The target is a lipocalin-like domain-containing protein from Nitratireductor sp.

Target sequence: MRPFAAIAIAVLGLGMSVSPASAAGDDPFETIRGKWRGSGTMSFTDGTKQRIACSSQYTGSASQLGLVIACKSSISEITLSARLSANGGNLLGTWEEKTYKAIGSVSGKATENKIRFYIGGYVLGTMTVNYNKSRQQVVISTKGIPLKDLTIAMKRQ

Starting binder sequence: MPPSPSSRKYKKLRIFMMMKKWKYRGKVNPKEEKYYKIVQEGDEEESKEAAKKLIEEFKKNKEEEQLRDLEEFLKKL

In silico complex, binder last:
Amino acid sequence: MRPFAAIAIAVLGLGMSVSPASAAGDDPFETIRGKWRGSGTMSFTDGTKQRIACSSQYTGSASQLGLVIACKSSISEITLSARLSANGGNLLGTWEEKTYKAIGSVSGKATENKIRFYIGGYVLGTMTVNYNKSRQQVVISTKGIPLKDLTIAMKRQ
Amino acid sequence: MPPSPSSRKYKKLRIFMMMKKWKYRGKVNPKEEKYYKIVQEGDEEESKEAAKKLIEEFKKNKEEEQLRDLEEFLKKL
């Protein structure tokens, strides 16, 4: 057996451990993480509109994004959840909406202050999140279901 | 002429029924489809009557979830 161990030990000094600074700078979801509350407007394919109260929570790590968006009025309820893996700003995962029993796949792209989601499965559409430290806007657009779009404005809780 | 409270209840019923028809997609028979359409397109009185007819169809066909959802909504309306 060749003495690779001796070289490997010296390389521990060379394995200048992947810089902690680069790991600390690689959390694209730090700003959106946490709880948010606000209100929105549902627009339906027949032209009617409905105000709705909403909350959201973003969880996870630099490599995983979990989200829940819950909206409620006297007559409507939406509970949307998703779990995505993240790699270099590219997101891939699944979504579920519990009230109307819809599920599917979701992909997305995250930049500094914006996450765009492409929704597939039982519902086809997009979800765009624009945010900063204190405010979040969510726009959901769908095809082929009675809900046409949902626009939400929220503040950090 | 001031907007009536019944106009707001009618709008709520319409939205509720559009979304519930989607919730039960694939489980709505042709007779039920007719009543859903009346709720969407009719006046307030036609829509109320169509909702009652839907309840009777749900009972007849033993569609328990659809029945519960509509009955619970109407109690709160």
């Amino acid at each position: 057996m060749r003495p690779f161990a001796a070289i490997a030990i010296a390389v521990l000094g060379l394995g200048m451990s992947v810089s902690p600074a680069s790991a600390a700078g690689d959390d694209p979801f730090e700003t959106i993480r946490g709880k948010w509350r606000g209100s929105g407007t549902m627009s339906f394919t027949d032209g009617t509109k409905q105000r709705i109260a909403c909350s959201s929570q973003y969880t996870g790590s630099a490599s995983q994004l979990g989200l829940v968006i819950a909206c409620k009025s006297s007559i409507s309820e939406i509970t949307l959840s998703a779990r995505l893996s993240a790699n270099g700003g590219n997101l891939l995962g699944t979504w579920e909406e519990k009230t109307y029993k819809a599920i599917g796949s979701v992909s997305g792209k995250a930049t500094e202050n914006k996450i765009r989601f492409y929704i597939g499965g039982y519902v086809l559409g997009t979800m765009t999140v624009n945010y900063n430290k204190s405010r979040q806007q969510v726009v959901i657009s769908t095809k082929g279901i009675p809900l046409k779009d949902l626009t939400i404005a929220m503040k950090r809780q | 002429m001031p907007p009536s409270p019944s106009s707001r209840k009618y709008k709520k019923l319409r939205i509720f029924m559009m979304m519930k028809k989607w919730k039960y997609r694939g489980k709505v028979n042709p007779k039920e489809e007719k009543y859903y359409k009346i709720v969407q397109e009719g006046d307030e009185e036609e829509s109320k009557e169509a909702a009652k007819k839907l309840i009777e169809e749900f009972k007849k066909n033993k569609e328990e979830e659809q029945l519960r959802d509509l009955e619970e909504f109407l109690k709160k309306l």

All structures and binding outcomes here are computed predictions, with no experimental measurement behind them.

Introduced into the starting binder, Lys12→Tyr and Ile15→Tyr are predicted to impair binding severely. Both positions lie in helix 1, where the original residues pack against the target's Ile75, and Ile15 also meets its Phe44. The variant has no reliable pose, possibly because the rings are too bulky, so the starting design remains the template.

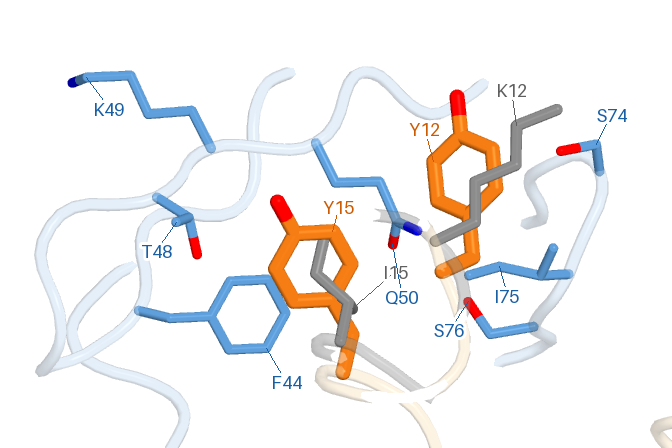
Lys12→Tyr and Ile15→Tyr near target Phe44 and Ile75, with old side chains in gray, new ones in orange and target residues in blue. In every panel, a dashed line is a polar contact in that particular model; the text counts only contacts that most of the models share.

The complex bearing Met18→Arg and Met19→Trp is likely looser than the template's. These helix 1 methionines both lie against target Phe44 and Pro146. The model cannot place the variant with confidence, and a charge and a rigid ring may fit this nonpolar patch less well than flexible methionines.

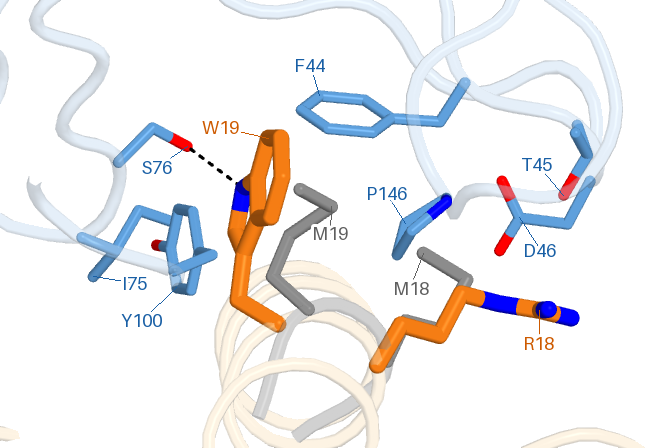
Met18→Arg and Met19→Trp beside target Phe44, Asp46, Tyr100 and Pro146.

Modelled with the target, the Lys12→Tyr, Glu65→Gln variant appears to be a much weaker binder. Its pose is uncertain, but glutamine cannot keep the salt bridge from Glu65, in helix 4, to target Lys101. Tyr12, shared with the first candidate, is also suspect.

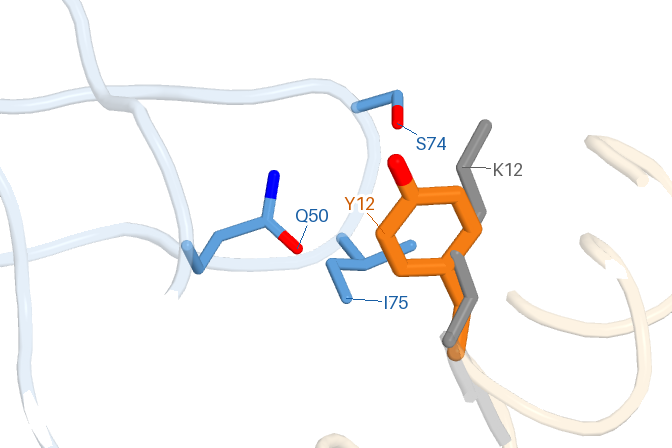
Lys12→Tyr near target Ser74 and Ile75, overlaid on the template's pose.

Together, Lys11→Glu and Met18→Arg are predicted to be unfavorable for binding. In helix 1, position 11 trades a hydrogen bond to the target's Lys49 backbone for packing on Thr48. Arg18 gains a hydrogen bond to target Thr45 and a salt bridge to Asp46, but gives up Phe44. The new polar contacts apparently do not repay the losses.

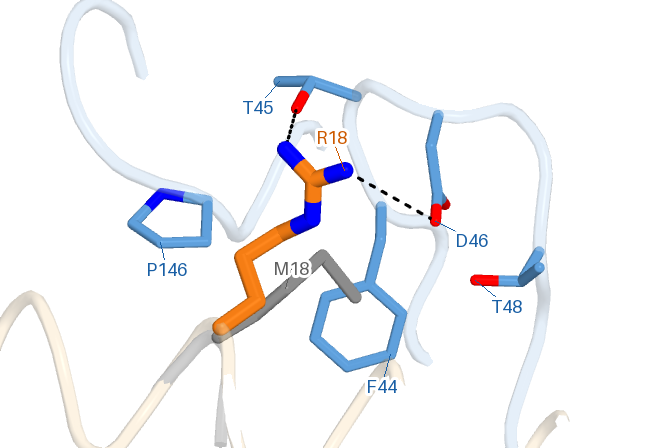
Met18→Arg among target Phe44, Thr45, Asp46 and Pro146.

For Ile15→Gly with Phe73→Ile, the computed effect on binding is favorable. Gly15 only grazes the target, and position 73, in helix 4, leaves target Ile75. Binder Lys12 and Met18 also lose contacts, but Phe16 now packs against target Met42, Phe44 and Gln50, perhaps using the room that glycine opens. This candidate becomes the template.

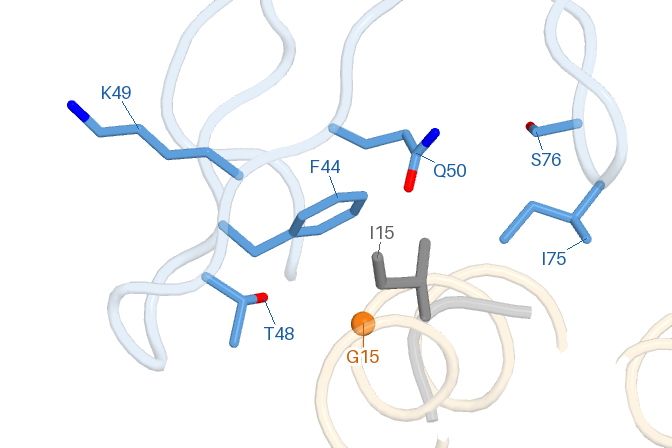
Ile15→Gly near target Phe44, Gln50 and Ile75.

Swapped into this template, Lys11→Gln, Gly15→Gln and Ile73→Phe weaken predicted binding. Gln11 still rests on target Thr48, Gln15 hydrogen-bonds to Thr48 and the Lys49 backbone, and Phe73 regains Ile75. However, the pose shifts and binder Phe16 loses its new contacts, which may offset these gains.

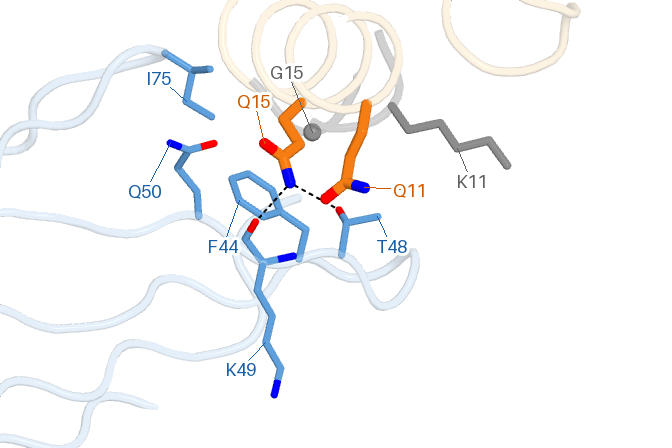
Lys11→Gln and Gly15→Gln beside target Phe44, Thr48 and Lys49.

The complex carrying Arg14→Met, Phe16→Leu and Lys20→Arg, all in helix 1, is likely far looser than the template's. No dependable pose emerges. In the template, Arg14 and Lys20 only brush the target, whereas Phe16 packs extensively, so losing its ring is a plausible cause.

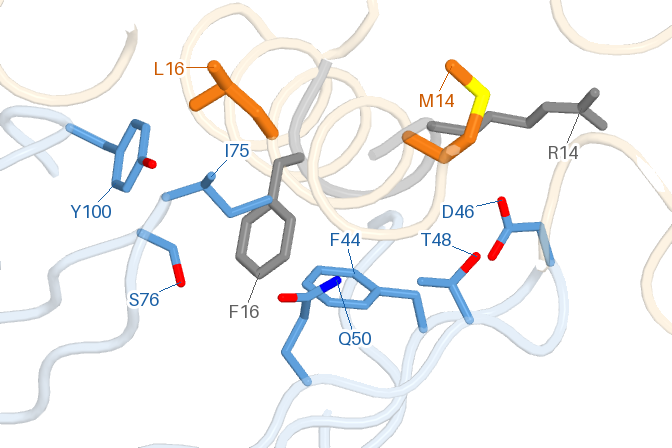
Arg14→Met and Phe16→Leu near target Phe44, Asp46, Gln50 and Ile75.

The Lys20→Ala, Lys23→Arg, Glu65→Met variant seems a much weaker binder when modelled, and its position is unresolved. In the template, helix 1's Lys23 lies along the target's Thr99, Tyr100 and Lys101, and Glu65 pairs with that lysine. Removing the acid while introducing arginine may leave too much positive charge there.

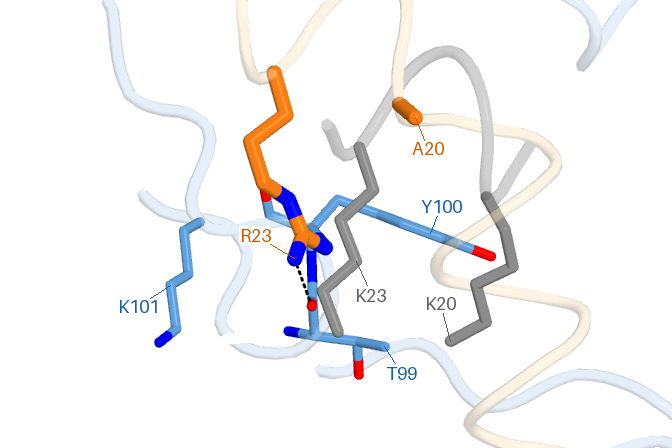
Lys20→Ala and Lys23→Arg beside target Thr99, Tyr100 and Lys101.

Gly15→Gln with Lys62→Gly is predicted to be roughly neutral for binding. Gln15 packs on target Phe44 and hydrogen-bonds to Thr48, Gln50 and the Lys49 backbone, while loop position 62 makes no lasting contact either way. Binder Lys11, Lys12 and Arg14 gain contacts as Phe16 loses some, in what looks like an even exchange. The template is unchanged.

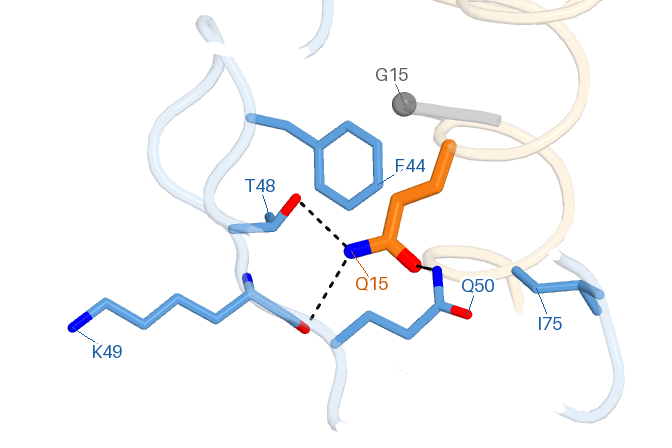
Gly15→Gln among target Phe44, Thr48, Lys49 and Gln50.

The computed effect of Tyr10→Gln with Ile73→Phe is strongly unfavorable. Neither Tyr10, in helix 1, nor Ile73 touches the target consistently in the template, and the variant has no trustworthy pose, so contacts do not explain the result.

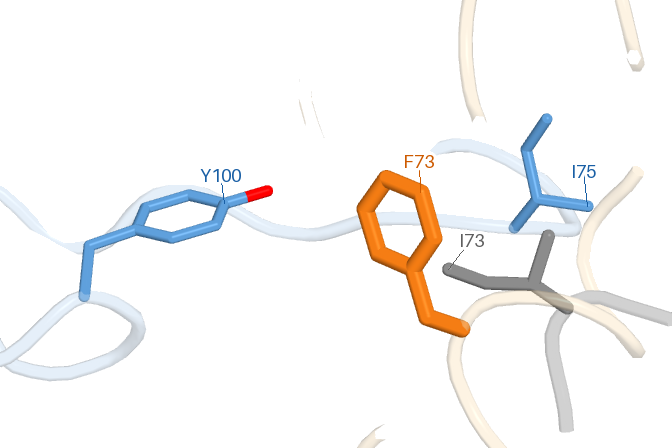
Ile73→Phe near target Ile75 and Tyr100, overlaid on the template's pose.

Placed in the template, Phe16→Asp and Lys23→Arg sharply reduce predicted binding. The pose is again uncertain. A small, charged aspartate is probably a poor substitute for a ring lying against target Met42, Phe44 and Ile75, although Arg23 may contribute as well.

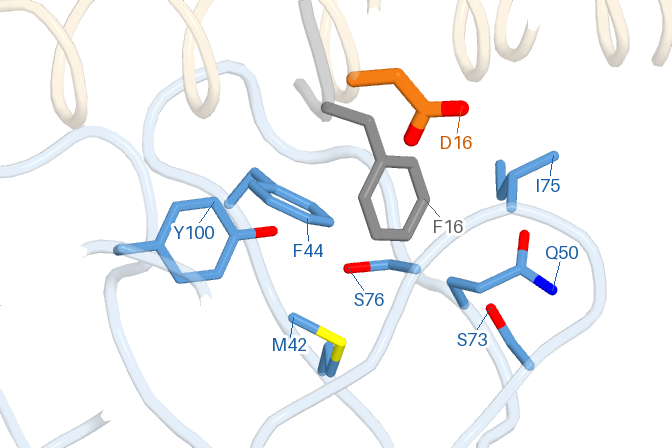
Phe16→Asp near target Met42, Phe44 and Ile75, overlaid on the template's pose.

With Lys11→Glu, Lys20→Phe and Glu63→Asn, the complex is likely less tight. Position 11 slips off target Thr48 and merely skims Gln50, while neither Phe20 nor the loop residue Asn63 holds a contact. Binder Lys12 and Met18 gain interactions, but seemingly too little to replace Phe16's lost packing on target Met42, Phe44 and Gln50.

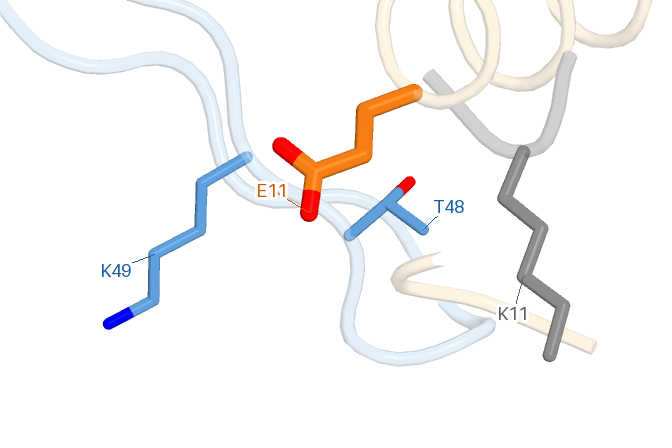
Lys11→Glu beside target Thr48 and Lys49.

The modelled Gly15→Gln, Ala51→Val variant appears to be a stronger binder. Gln15 again packs on target Phe44 and bonds to Thr48, Gln50 and the Lys49 backbone. Binder Phe16 cedes contacts, while Lys12 recovers target Ile75 and Met18 recovers Phe44 and Asp46. Position 51, in helix 3, stays off the interface, so its advantage over the Gly62 pairing may be indirect, perhaps through the binder's own packing. Both mutations enter the template.

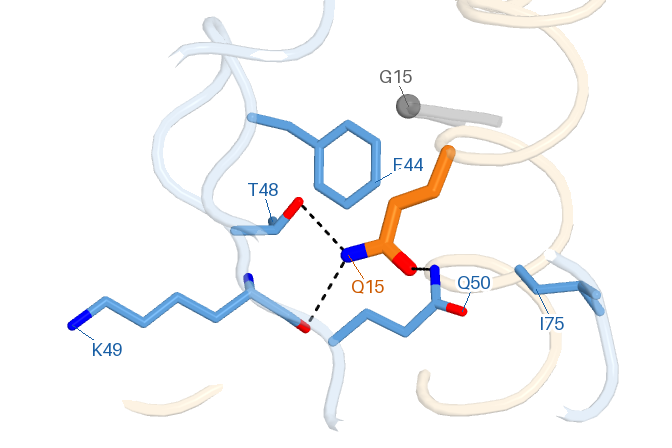
Gly15→Gln against target Phe44, Thr48, Lys49 and Gln50.

Arg14→Met with Gln15→Tyr is predicted to be highly unfavorable for binding. The mutations remove a positive charge near target Asp46 and the amide that bonds around Thr48. As with the earlier Tyr15 candidate, no convincing pose is found, suggesting that the ring fits poorly here.

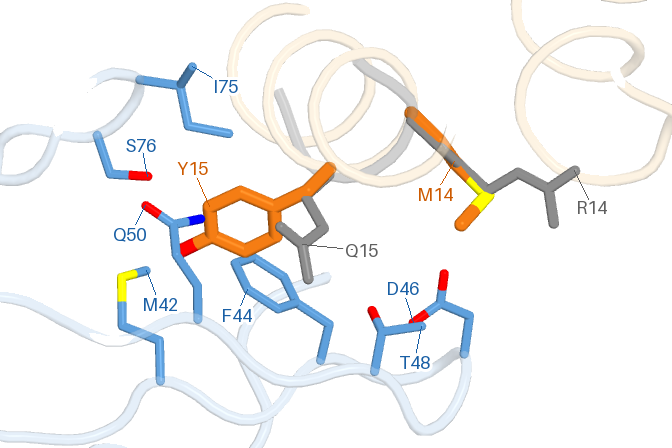
Arg14→Met and Gln15→Tyr near target Phe44, Asp46 and Thr48, overlaid on the template's pose.

For Met19→Tyr with Ile73→Phe, the computed effect is a large loss of binding. In the template, Met19 nestles among target Phe44, Tyr100, Pro146 and Leu147, and Ile73 now touches Ile75. The variant cannot be placed reliably, and either larger side chain could crowd its site.

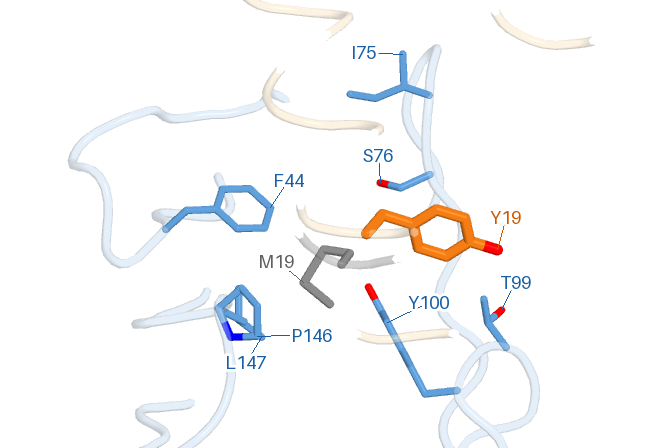
Met19→Tyr among target Phe44, Tyr100, Pro146 and Leu147.

Added to the template, Tyr10→Gln, Val28→Ile and Ile73→Ala improve predicted binding. Positions 10 and 28, the latter in a loop, stay off the target, and Ala73 relinquishes target Ile75. Binder Lys11 regains its hydrogen bond to the target's Lys49 backbone, but contacts otherwise explain little. All three mutations are kept. Since Gln10 is tolerated here, Phe73 is the likelier liability in their earlier pairing.

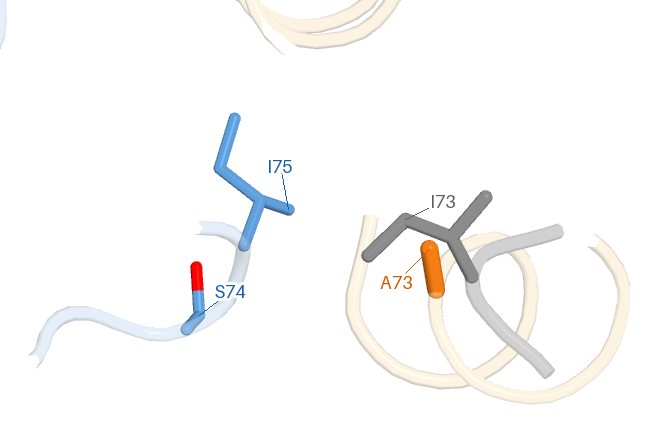
Ile73→Ala beside target Ser74 and Ile75.

The complex bearing Gln15→Met and Met17→Leu is likely much looser than the template's. Met15 packs on target Phe44 and Thr48 but forms none of glutamine's hydrogen bonds, while position 17, also in helix 1, remains out of contact. Binder Lys11 loses its backbone bond, Met18 leaves target Asp46, and binder Lys27 approaches the like-charged target Lys101. The missing hydrogen bonds probably account for much of the decline.

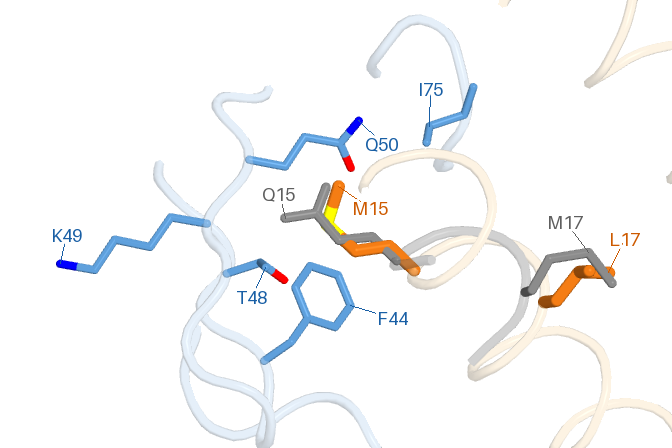
Gln15→Met and Met17→Leu, with target Phe44, Thr48, Lys49 and Gln50.

The best design overall carries Tyr10→Gln, Ile15→Gln, Val28→Ile, Ala51→Val and Phe73→Ala. It is predicted to bind far better than the starting design, with a confidently modelled interface.

Final binder sequence: MPPSPSSRKQKKLRQFMMMKKWKYRGKINPKEEKYYKIVQEGDEEESKEAVKKLIEEFKKNKEEEQLRDLEEALKKL

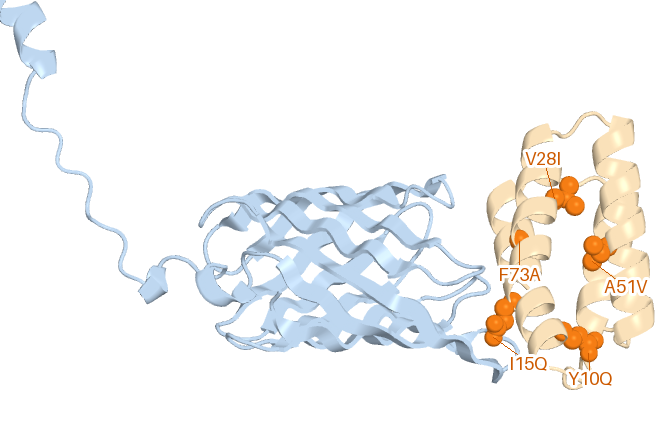
The final complex, with the target in pale blue, the binder in pale orange and side chains that differ from the start as orange spheres.

The predictions favor a binder whose first helix covers the target's nonpolar patch. Flexible Met18 and Met19 lie against target Phe44 and Pro146, and Trp22 meets Tyr100, Val123, Ile145 and Pro146. Binder Lys12, Phe16 and Leu77 surround target Ile75. At the polar edge, position 15 is best served by glutamine, which both packs on target Phe44 and bonds to Thr48, Gln50 and the Lys49 backbone, alongside binder Lys11. On the other side, binder Lys23 rests on target Tyr100, Arg25 bonds to the backbone of Tyr100 and Lys101, and Glu65 supplies an acid for Lys101. Position 73 can be small.

The models disfavor candidates with tyrosine at binder position 12 or 15, methionine at 14 or 15, larger rings at 19, glutamate at 11, arginine at 18 or 23, or phenylalanine restored at 73, and those lacking Phe16 or Glu65. Every mutation is tested in combination, so these preferences remain inferences.